The starting design was an antibody Fv modelled against YybR, a putative HTH-type transcriptional regulator from bacteria. It sat mostly on the target's helices, with its long CDR-H3 loop reaching across to the neighbouring strands.

Target sequence: MDDNLSLFGKCPVTTAQKVISGKWAIVIFYNLYSGTKRFGELQKLIPGITQAMLTSQLRSLEGYGLINRVVYPEVPPKVEYSLTEIGNKFIPVLKSLENWGSEYISYIKSEKK

Starting design: VH: QVQLVQSGAEVKKPGSSVKVSCKASGGTLSNYFVSWVRQAPGQGLEWMGWIYPSLGITNYAQKFQGRVIITADESSNTAYMELNSLKSEDTAVYYCAKSLIEKLRGGGYNYVTAFDIWGQGTMVTVSS VL: DIVLTQTPLSLPVSLGDQASISCRSSQSSLHSNGNDFLHWYLQKPGQSPKLLIYKVSNRFSGVPDRFSGSGSGTDFTLKISRVEAEDLGVYFCSQEVRLTPLTFGAGTKLELK

The predicted pose of the binder on its target:
């Protein structure tokens, strides 16, 4: 799904769509909102995500500069994830999206009659 | 350190509107959640809503939806709260407050909806 | 809506006493994220509220170590190990539920016997 790659970094909507396009990207933001998490914590907080998928999604978000990955030299090594400054600027957008989602859920329920 | 200074006390009649200002100094409001919280005489605190000024995104408490308008002007570093269709039960001190940014180990940041800086408050009295 | 119930509503003390204030959330199913967003404020007469504790147990800058916060699930506690005159006033807890809305408890007045 790369038909928008030529507009990345040029069109704001296309750029935003690309960086949040991963199946679990928004849910990962939602769980990092509360602060630093370790890999196992994120996996427990996101029902249905596999280790491979979480690894892939975290690498993608890190590659876009939206999350920090920090490794502390312990035995075993301690790896922590958190939002970067630009990643945190997405949180107000996420709150707005949640509000729209609630409105849409109400719409679906009213159409069910 | 950011400081928040609010506009002066106001006396209003029922049915009118009030607009309270909250000017920041010592830092910008652009990338903080700025909330409005009110406190009726002898009562507790009641959150009204927030704005994220750089994006102009607002979120209002359900009780105030439709009556409150929260805005910000980045050029003057000022947030505003307008409350319409005033009633006597709207008599309260109105506070602006900014959210805490928690700097995380490893260089990350976290917005915490804890209010570390508060304005001095603005008394709004609604009487006939 | 989430209701925060504070007990007691009034707490008479002598200087030097240990004080304990409870905040109970009506929503017991808040996951670890709910626990992360419980905060405590002190409001002295004629003043704006001041932040004491954020995210259950973190003391805000400049807050004396005689203040401590604890709790999990729906039950949270603020403790003052030795009450001083400057600690008198009304204590509020607050909690953010889901990214919105924010709720305050009714307050606990700490006052001299």

All the structures and binding effects described here came from computation, not from measurement. Numbering runs sequentially along each chain rather than following an antibody scheme. Binder residues are marked VH or VL, and unmarked residues belong to the target.

VH Phe33, VH Tyr52, VH Leu55 and VH Ile57 gathered around the target's Pro92, while VH Trp50 lay against Lys95. CDR-H3 touched Ser34, Tyr72, Glu85 and Asn88. From the other chain, VL Phe37 rested on Tyr33 and Ser34, and VL Glu96 formed a salt bridge with Lys95. Each trial made one or more swaps in the current lead, the best design up to that point.

Trial 1 was VH Y109F, in CDR-H3. The tyrosine lay against Glu85 and Asn88, and its backbone hydrogen-bonded to Asn88. The swap was predicted to be favorable for binding, and the variant became the current lead. Phenylalanine made the same contacts, so they do not explain the gain, though they suggest that the hydroxyl was dispensable.

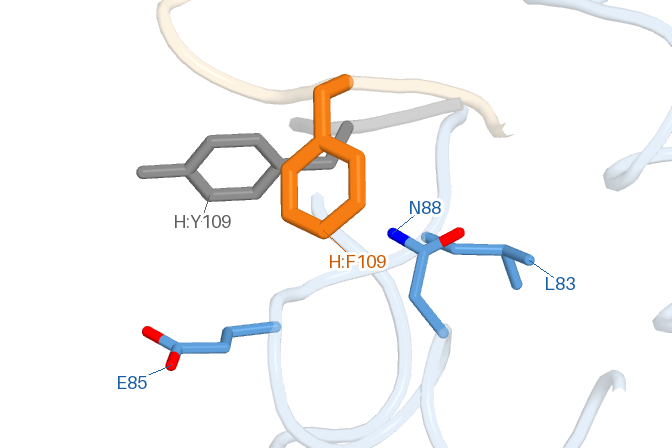
VH Y109F near the target's Leu83, Glu85 and Asn88, with the old side chain in gray, the new one in orange and target residues in blue. Here and below, any dashes link polar atoms that lie close in one sampled model; the text follows the consensus of the predictions, so the two can differ.

Trial 2 made VH L104Q in the same loop, where leucine only grazed Thr36 and Ser82. Computationally, this binder bound more favorably than the current lead, and the swap was kept. Glutamine settled against Gly35 and hydrogen-bonded to both the backbone and side chain of Thr36. Elsewhere, VH Arg105 gained a salt bridge with Glu80, and VL Glu96 a hydrogen bond to Tyr33. An amide probably suited this target loop because it could pair with polar groups that leucine could not.

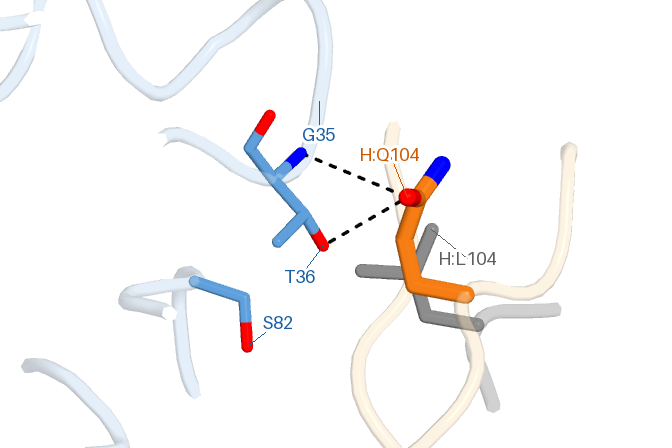
VH L104Q beside the target's Gly35, Thr36 and Ser82.

Trial 3 tested VL T100L in CDR-L3, whose threonine brushed Glu98. With this swap, affinity was predicted to hold steady, so the current lead stayed. Leucine found no lasting partner, and VH Gln104 lost its packing on Gly35. The position seemed too peripheral for extra hydrophobic surface to help.

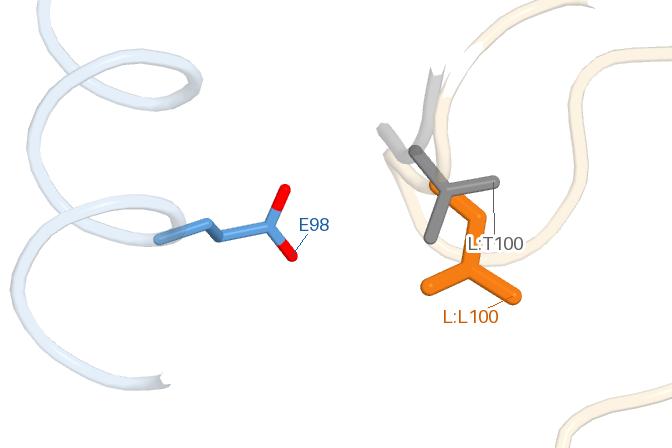
VL T100L shown with the target's Glu98.

Trial 4 was VH G108L, at a CDR-H3 glycine that skimmed Asn68, Ser82 and Leu83. In silico, the variant's affinity declined relative to the current lead. Leucine packed against Asn68, but VH Gln104 lost its hold on Gly35 and the Thr36 backbone, and the backbone of VH Gly106 lost a hydrogen bond to Tyr72. The new contact apparently did not repay the disturbance to the loop.

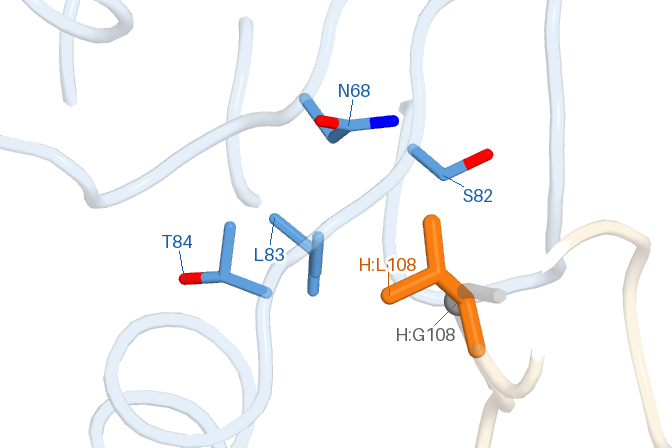
VH G108L among the target's Asn68, Ser82, Leu83 and Thr84.

Trial 5 tried VH R105W. This CDR-H3 arginine lay against Tyr72, hydrogen-bonded to it through its own backbone, and paired with Glu80, although it also sat near the positive Lys78. The swap was expected to weaken binding and was dropped. Tryptophan hardly reached Tyr72, and the hydrogen bonds from VH Gly106 to Tyr72 and VL Glu96 to Tyr33 disappeared. Losing the salt bridge probably outweighed any relief from repulsion by Lys78.

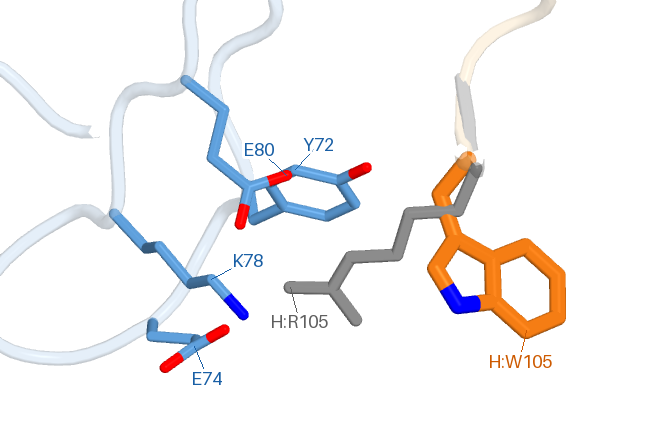
VH R105W with the target's Tyr72, Glu74, Lys78 and Glu80.

Trial 6, VL F37Y, added a hydroxyl to the CDR-L1 ring resting on Tyr33 and Ser34. It was predicted to be unfavorable for binding. Tyrosine kept only the Ser34 contact, and VH Trp50 came away from Pro92. The ring may have shifted to accommodate its polar tip, giving up aromatic packing in the process.

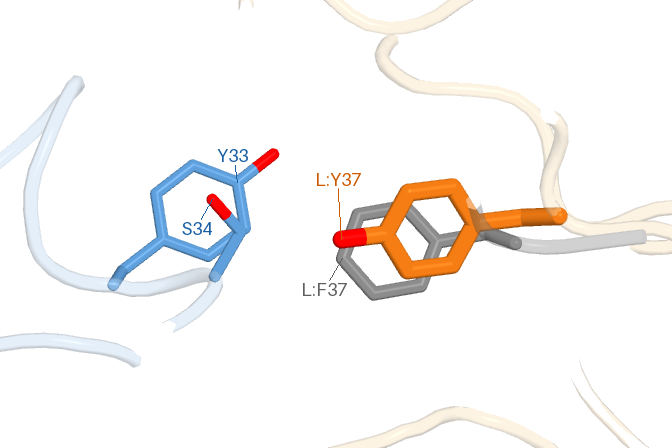
VL F37Y next to the target's Tyr33 and Ser34.

Trial 7 made VL R98I in CDR-L3, where arginine leaned on Tyr30 and formed a salt bridge with the target's Glu98. Computationally, the variant bound comparably to the current lead and was not adopted. Isoleucine retained the Tyr30 contact without the salt bridge, while VH Phe33 lost contact with Ile91 and Lys95, and VH Leu55 with Pro92. The contacts do not explain why these losses cost so little, but this charge pair appeared dispensable.

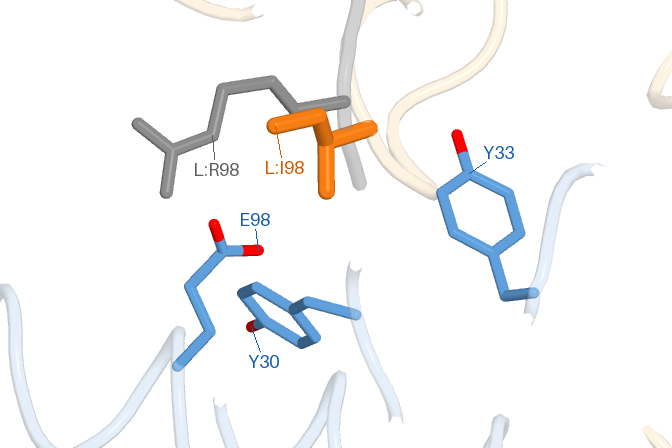
VL R98I alongside the target's Tyr30, Tyr33 and Glu98.

Trial 8 was VH Y111T, replacing a CDR-H3 tyrosine that lay against Asn88. With threonine there, affinity was predicted to fall. The new residue hydrogen-bonded to Asn88 through both backbone and side chain, and VH Phe109 gained contacts with Leu83 and Glu85. However, packing was lost between VH Phe33 and Ile91, VH Trp50 and Pro92, and VH Gln104 and Gly35. The large ring may have supported the surrounding interface in a way that extra hydrogen bonds could not replace.

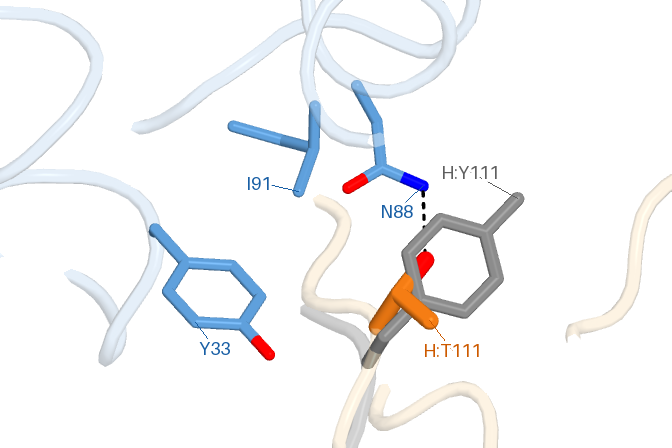
VH Y111T near the target's Tyr33, Asn88 and Ile91.

Trial 9, VH R105M, returned to the arginine touching Tyr72 and Glu80. In silico, affinity dropped below that of the current lead. Methionine still lay against Tyr72, and VH Phe109 gained packing on Glu85, but the salt bridge went, as did the contacts of VH Trp50 with Pro92 and VH Gly106 with Tyr72. A long, flexible side chain was apparently not enough without the charge.

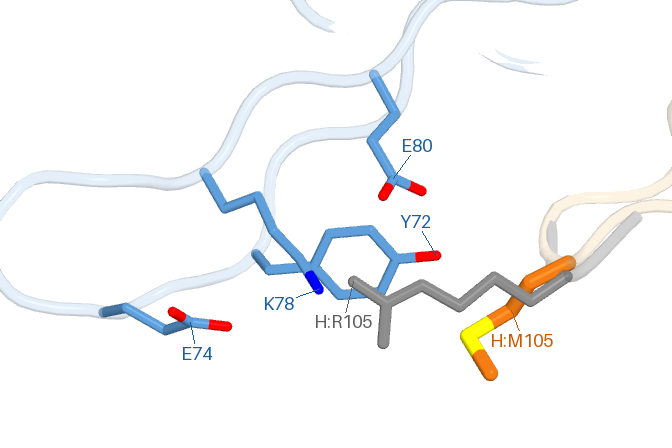
VH R105M beside the target's Tyr72, Glu74, Lys78 and Glu80.

Trial 10 made VH G108Y at the glycine lying loosely by Asn68, Ser82 and Leu83. This was expected to leave binding as it was, and glycine stayed. Tyrosine packed against Asn68 and Ser82 and hydrogen-bonded to Asn68, while VH Leu55 picked up Lys89. As with leucine at this position, the bond from VH Gly106 to Tyr72 vanished. Bulk was therefore tolerated, perhaps because tyrosine offered more in return and spared the contacts of VH Gln104.

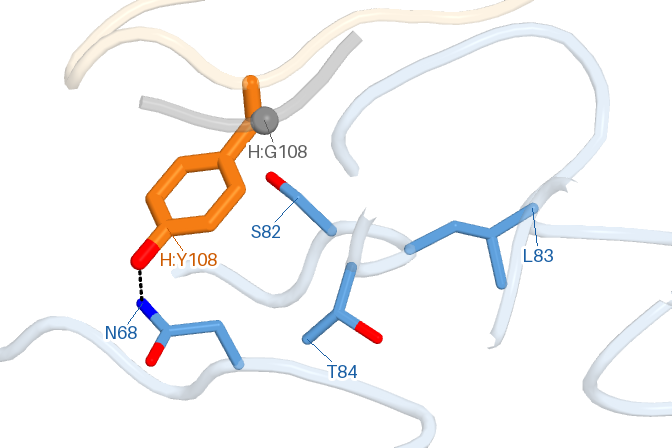
VH G108Y with the target's Asn68, Ser82, Leu83 and Thr84.

Trial 11 tested VH F33K in CDR-H1, where phenylalanine covered Ile91, Pro92 and Lys95. The swap was predicted to be strongly unfavorable for binding. The variant could not be placed reliably on the target, leaving no new contacts to inspect. A plausible reason is that lysine put a charge into a nonpolar patch, right beside the positive Lys95.

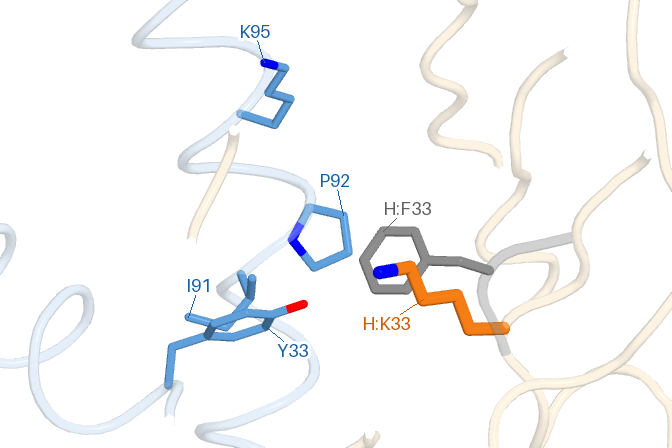
VH F33K shown with the target's Tyr33, Ile91, Pro92 and Lys95.

Trial 12 combined VH F109Y + VH N110Q + VL L38F. VH Phe109 held Asn88 through packing and a backbone hydrogen bond. VH Asn110 lay against Ser34 and Gly35 and bonded to the Ser34 backbone, while VL Leu38 in CDR-L1 had no consistent target contact. Computationally, this binder bound less favorably than the current lead. VH Tyr109 gained a backbone-to-backbone bond with Leu83 and packed on Glu85 instead of Asn88, VH Gln110 reproduced the asparagine's contacts, and VL Phe38 stayed off the target. VH Gln104 also slipped from Gly35. These small shifts offer no clear explanation, and no single swap can be blamed.

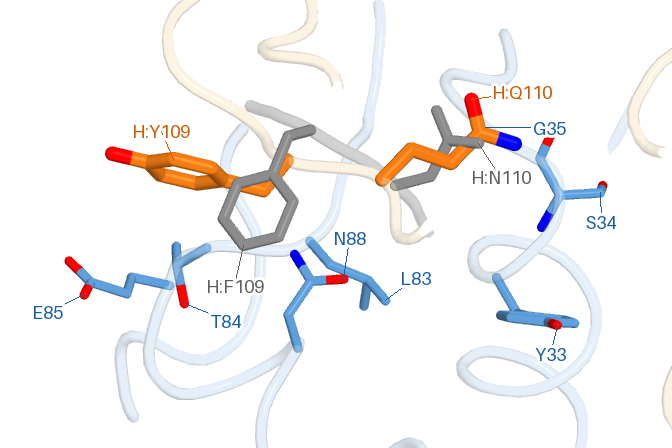
VH F109Y + VH N110Q near target residues including Ser34, Gly35, Leu83, Glu85 and Asn88.

Trial 13 was VH Y111P, again at the tyrosine resting on Asn88. With proline in place, affinity was predicted to fall sharply. Proline touched Tyr33 and Ile91 instead, but VH Phe109 lost its packing on Asn88, and the hydrogen bonds from VH Asn110 to Ser34 and VH Asn59 to Asn99 broke. Like threonine, proline removed the aromatic ring, and its constrained backbone probably distorted the loop as well.

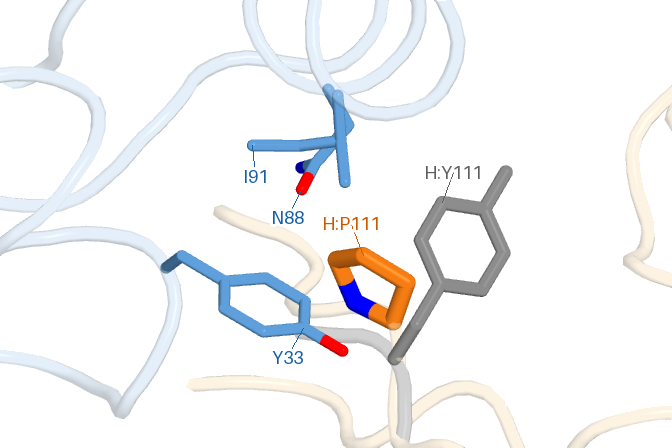
VH Y111P among the target's Tyr33, Asn88 and Ile91.

Trial 14 brought together VH G108E + VL F37Y + VL R98Y. The glycine had skimmed Asn68, Ser82 and Leu83, the phenylalanine had rested on Tyr33 and Ser34, and the arginine had engaged Tyr30 and Glu98. In silico, affinity declined steeply relative to the current lead, and no trustworthy binding arrangement emerged. VL F37Y had been unfavorable alone and may have contributed, but the larger loss cannot be divided among the swaps.

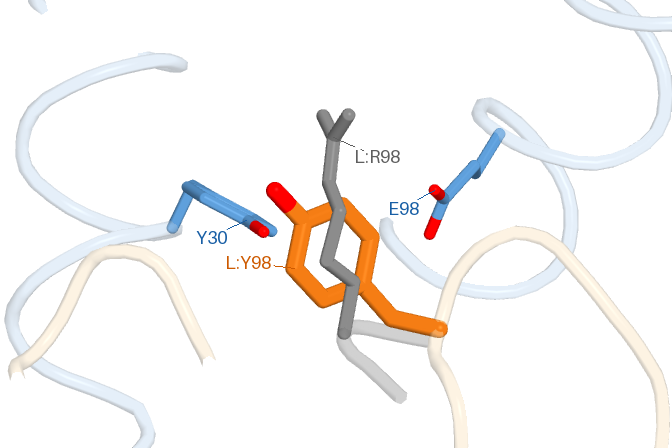
VL R98Y with the target's Tyr30 and Glu98, with the variant overlaid on the earlier design's pose.

Trial 15 made VH R105I, putting a branched side chain in place of the arginine that engaged Tyr72 and Glu80. It was expected to weaken binding. Isoleucine only grazed Tyr72, while VH Trp50 lost Pro92 and VL Glu96 lost its bond to Tyr33. It probably lacked both the reach and the charge this spot called for.

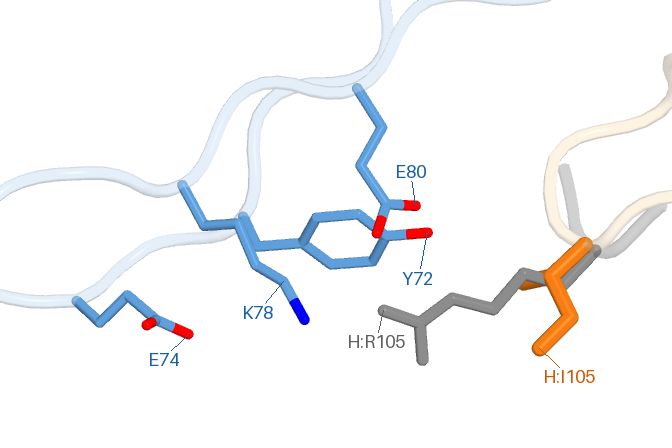
VH R105I near the target's Tyr72, Glu74, Lys78 and Glu80.

Trial 16, VH R105Y, offered Tyr72 and Glu80 a polar aromatic in place of the same arginine. The swap was predicted to be unfavorable for binding. Tyrosine packed against Tyr72 and VH Phe109 gained Glu85, but the salt bridge and the VH Gly106 bond to Tyr72 were absent. Every uncharged replacement had fared worse, with or without Tyr72 packing, pointing to the Glu80 pairing as arginine's likely advantage.

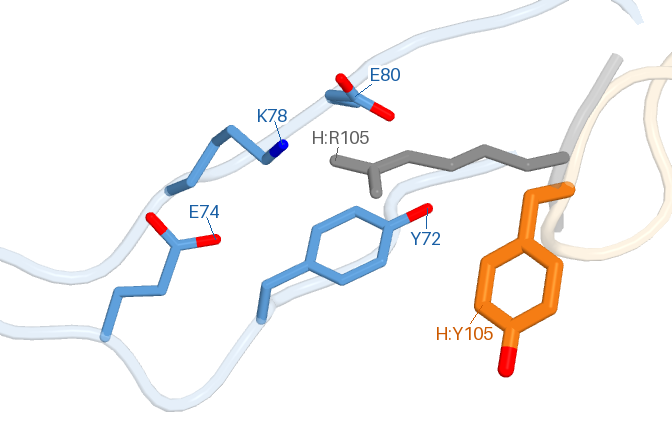
VH R105Y alongside the target's Tyr72, Glu74, Lys78 and Glu80.

Trial 17 combined VH F109Y + VH N110Q + VL P101D. The phenylalanine had held Asn88, the asparagine had touched Ser34 and Gly35, and the CDR-L3 proline had no lasting target contact. Computationally, this binder bound more favorably than the current lead and replaced it. VL Asp101 formed a salt bridge with Lys95, the VH Tyr109 backbone bonded to Leu83 and Asn88, and VH Gln110 kept hold of Ser34. VH Asn31 gained a hydrogen bond to Lys89, VH Asn59 packed against Lys95, and VL Glu96 against Tyr33. In exchange, packing on Gly35 went, along with the contacts of VH Phe33 with Lys95 and VH Gly106 with Tyr72. Trial 12 shared both VH swaps, which makes the new salt bridge an attractive explanation. That trial also carried VL L38F, however, and VL P101D was never tested alone.

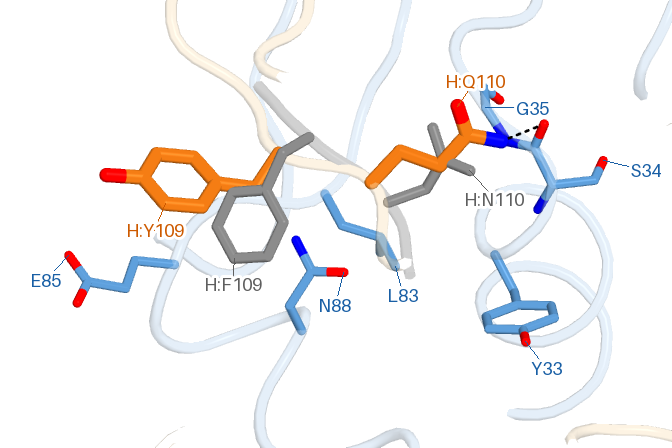
VH F109Y + VH N110Q with the target's Tyr33, Ser34, Gly35, Leu83, Glu85 and Asn88.

That variant was the best overall. With VH position 109 back to tyrosine, it differed from the start by VH L104Q + VH N110Q + VL P101D. It was predicted to bind far better than the starting design, though confidence in its modelled interface was only moderate.

Final design: VH: QVQLVQSGAEVKKPGSSVKVSCKASGGTLSNYFVSWVRQAPGQGLEWMGWIYPSLGITNYAQKFQGRVIITADESSNTAYMELNSLKSEDTAVYYCAKSLIEKQRGGGYQYVTAFDIWGQGTMVTVSS VL: DIVLTQTPLSLPVSLGDQASISCRSSQSSLHSNGNDFLHWYLQKPGQSPKLLIYKVSNRFSGVPDRFSGSGSGTDFTLKISRVEAEDLGVYFCSQEVRLTDLTFGAGTKLELK

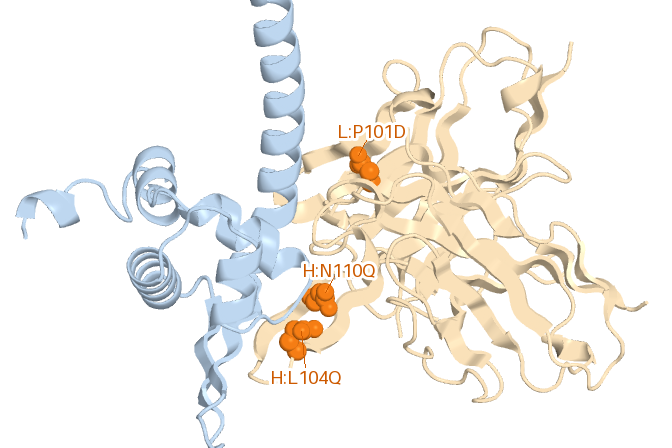
The whole final complex, with the target in pale blue, the binder in pale orange and side chains that differ from the start as orange spheres.

For this face of YybR, the predictions favored aromatic and nonpolar cover over the helix around Ile91, Pro92 and Val93, supplied by VH Phe33, VH Trp50, VH Tyr52, VH Leu55 and VH Ile57. They also preferred phenylalanine at VL 37 against Tyr33, and tyrosine at VH 111 against Asn88. Around that packing, they favored well-matched polar partners: glutamine at VH 104 for Thr36, arginine at VH 105 for Glu80, and probably aspartate at VL 101 for Lys95. Each successive lead also kept an aromatic at VH 109, with its backbone bonded to Asn88, and an amide at VH 110 beside Ser34.

The swaps to avoid, by the same predictions, were above all lysine at VH 33 and proline at VH 111, followed by uncharged residues at VH 105, threonine at VH 111 and a hydroxyl on the ring at VL 37. Nothing tried at VH 108 beat glycine, a reminder that a new contact has to be weighed against those it displaces.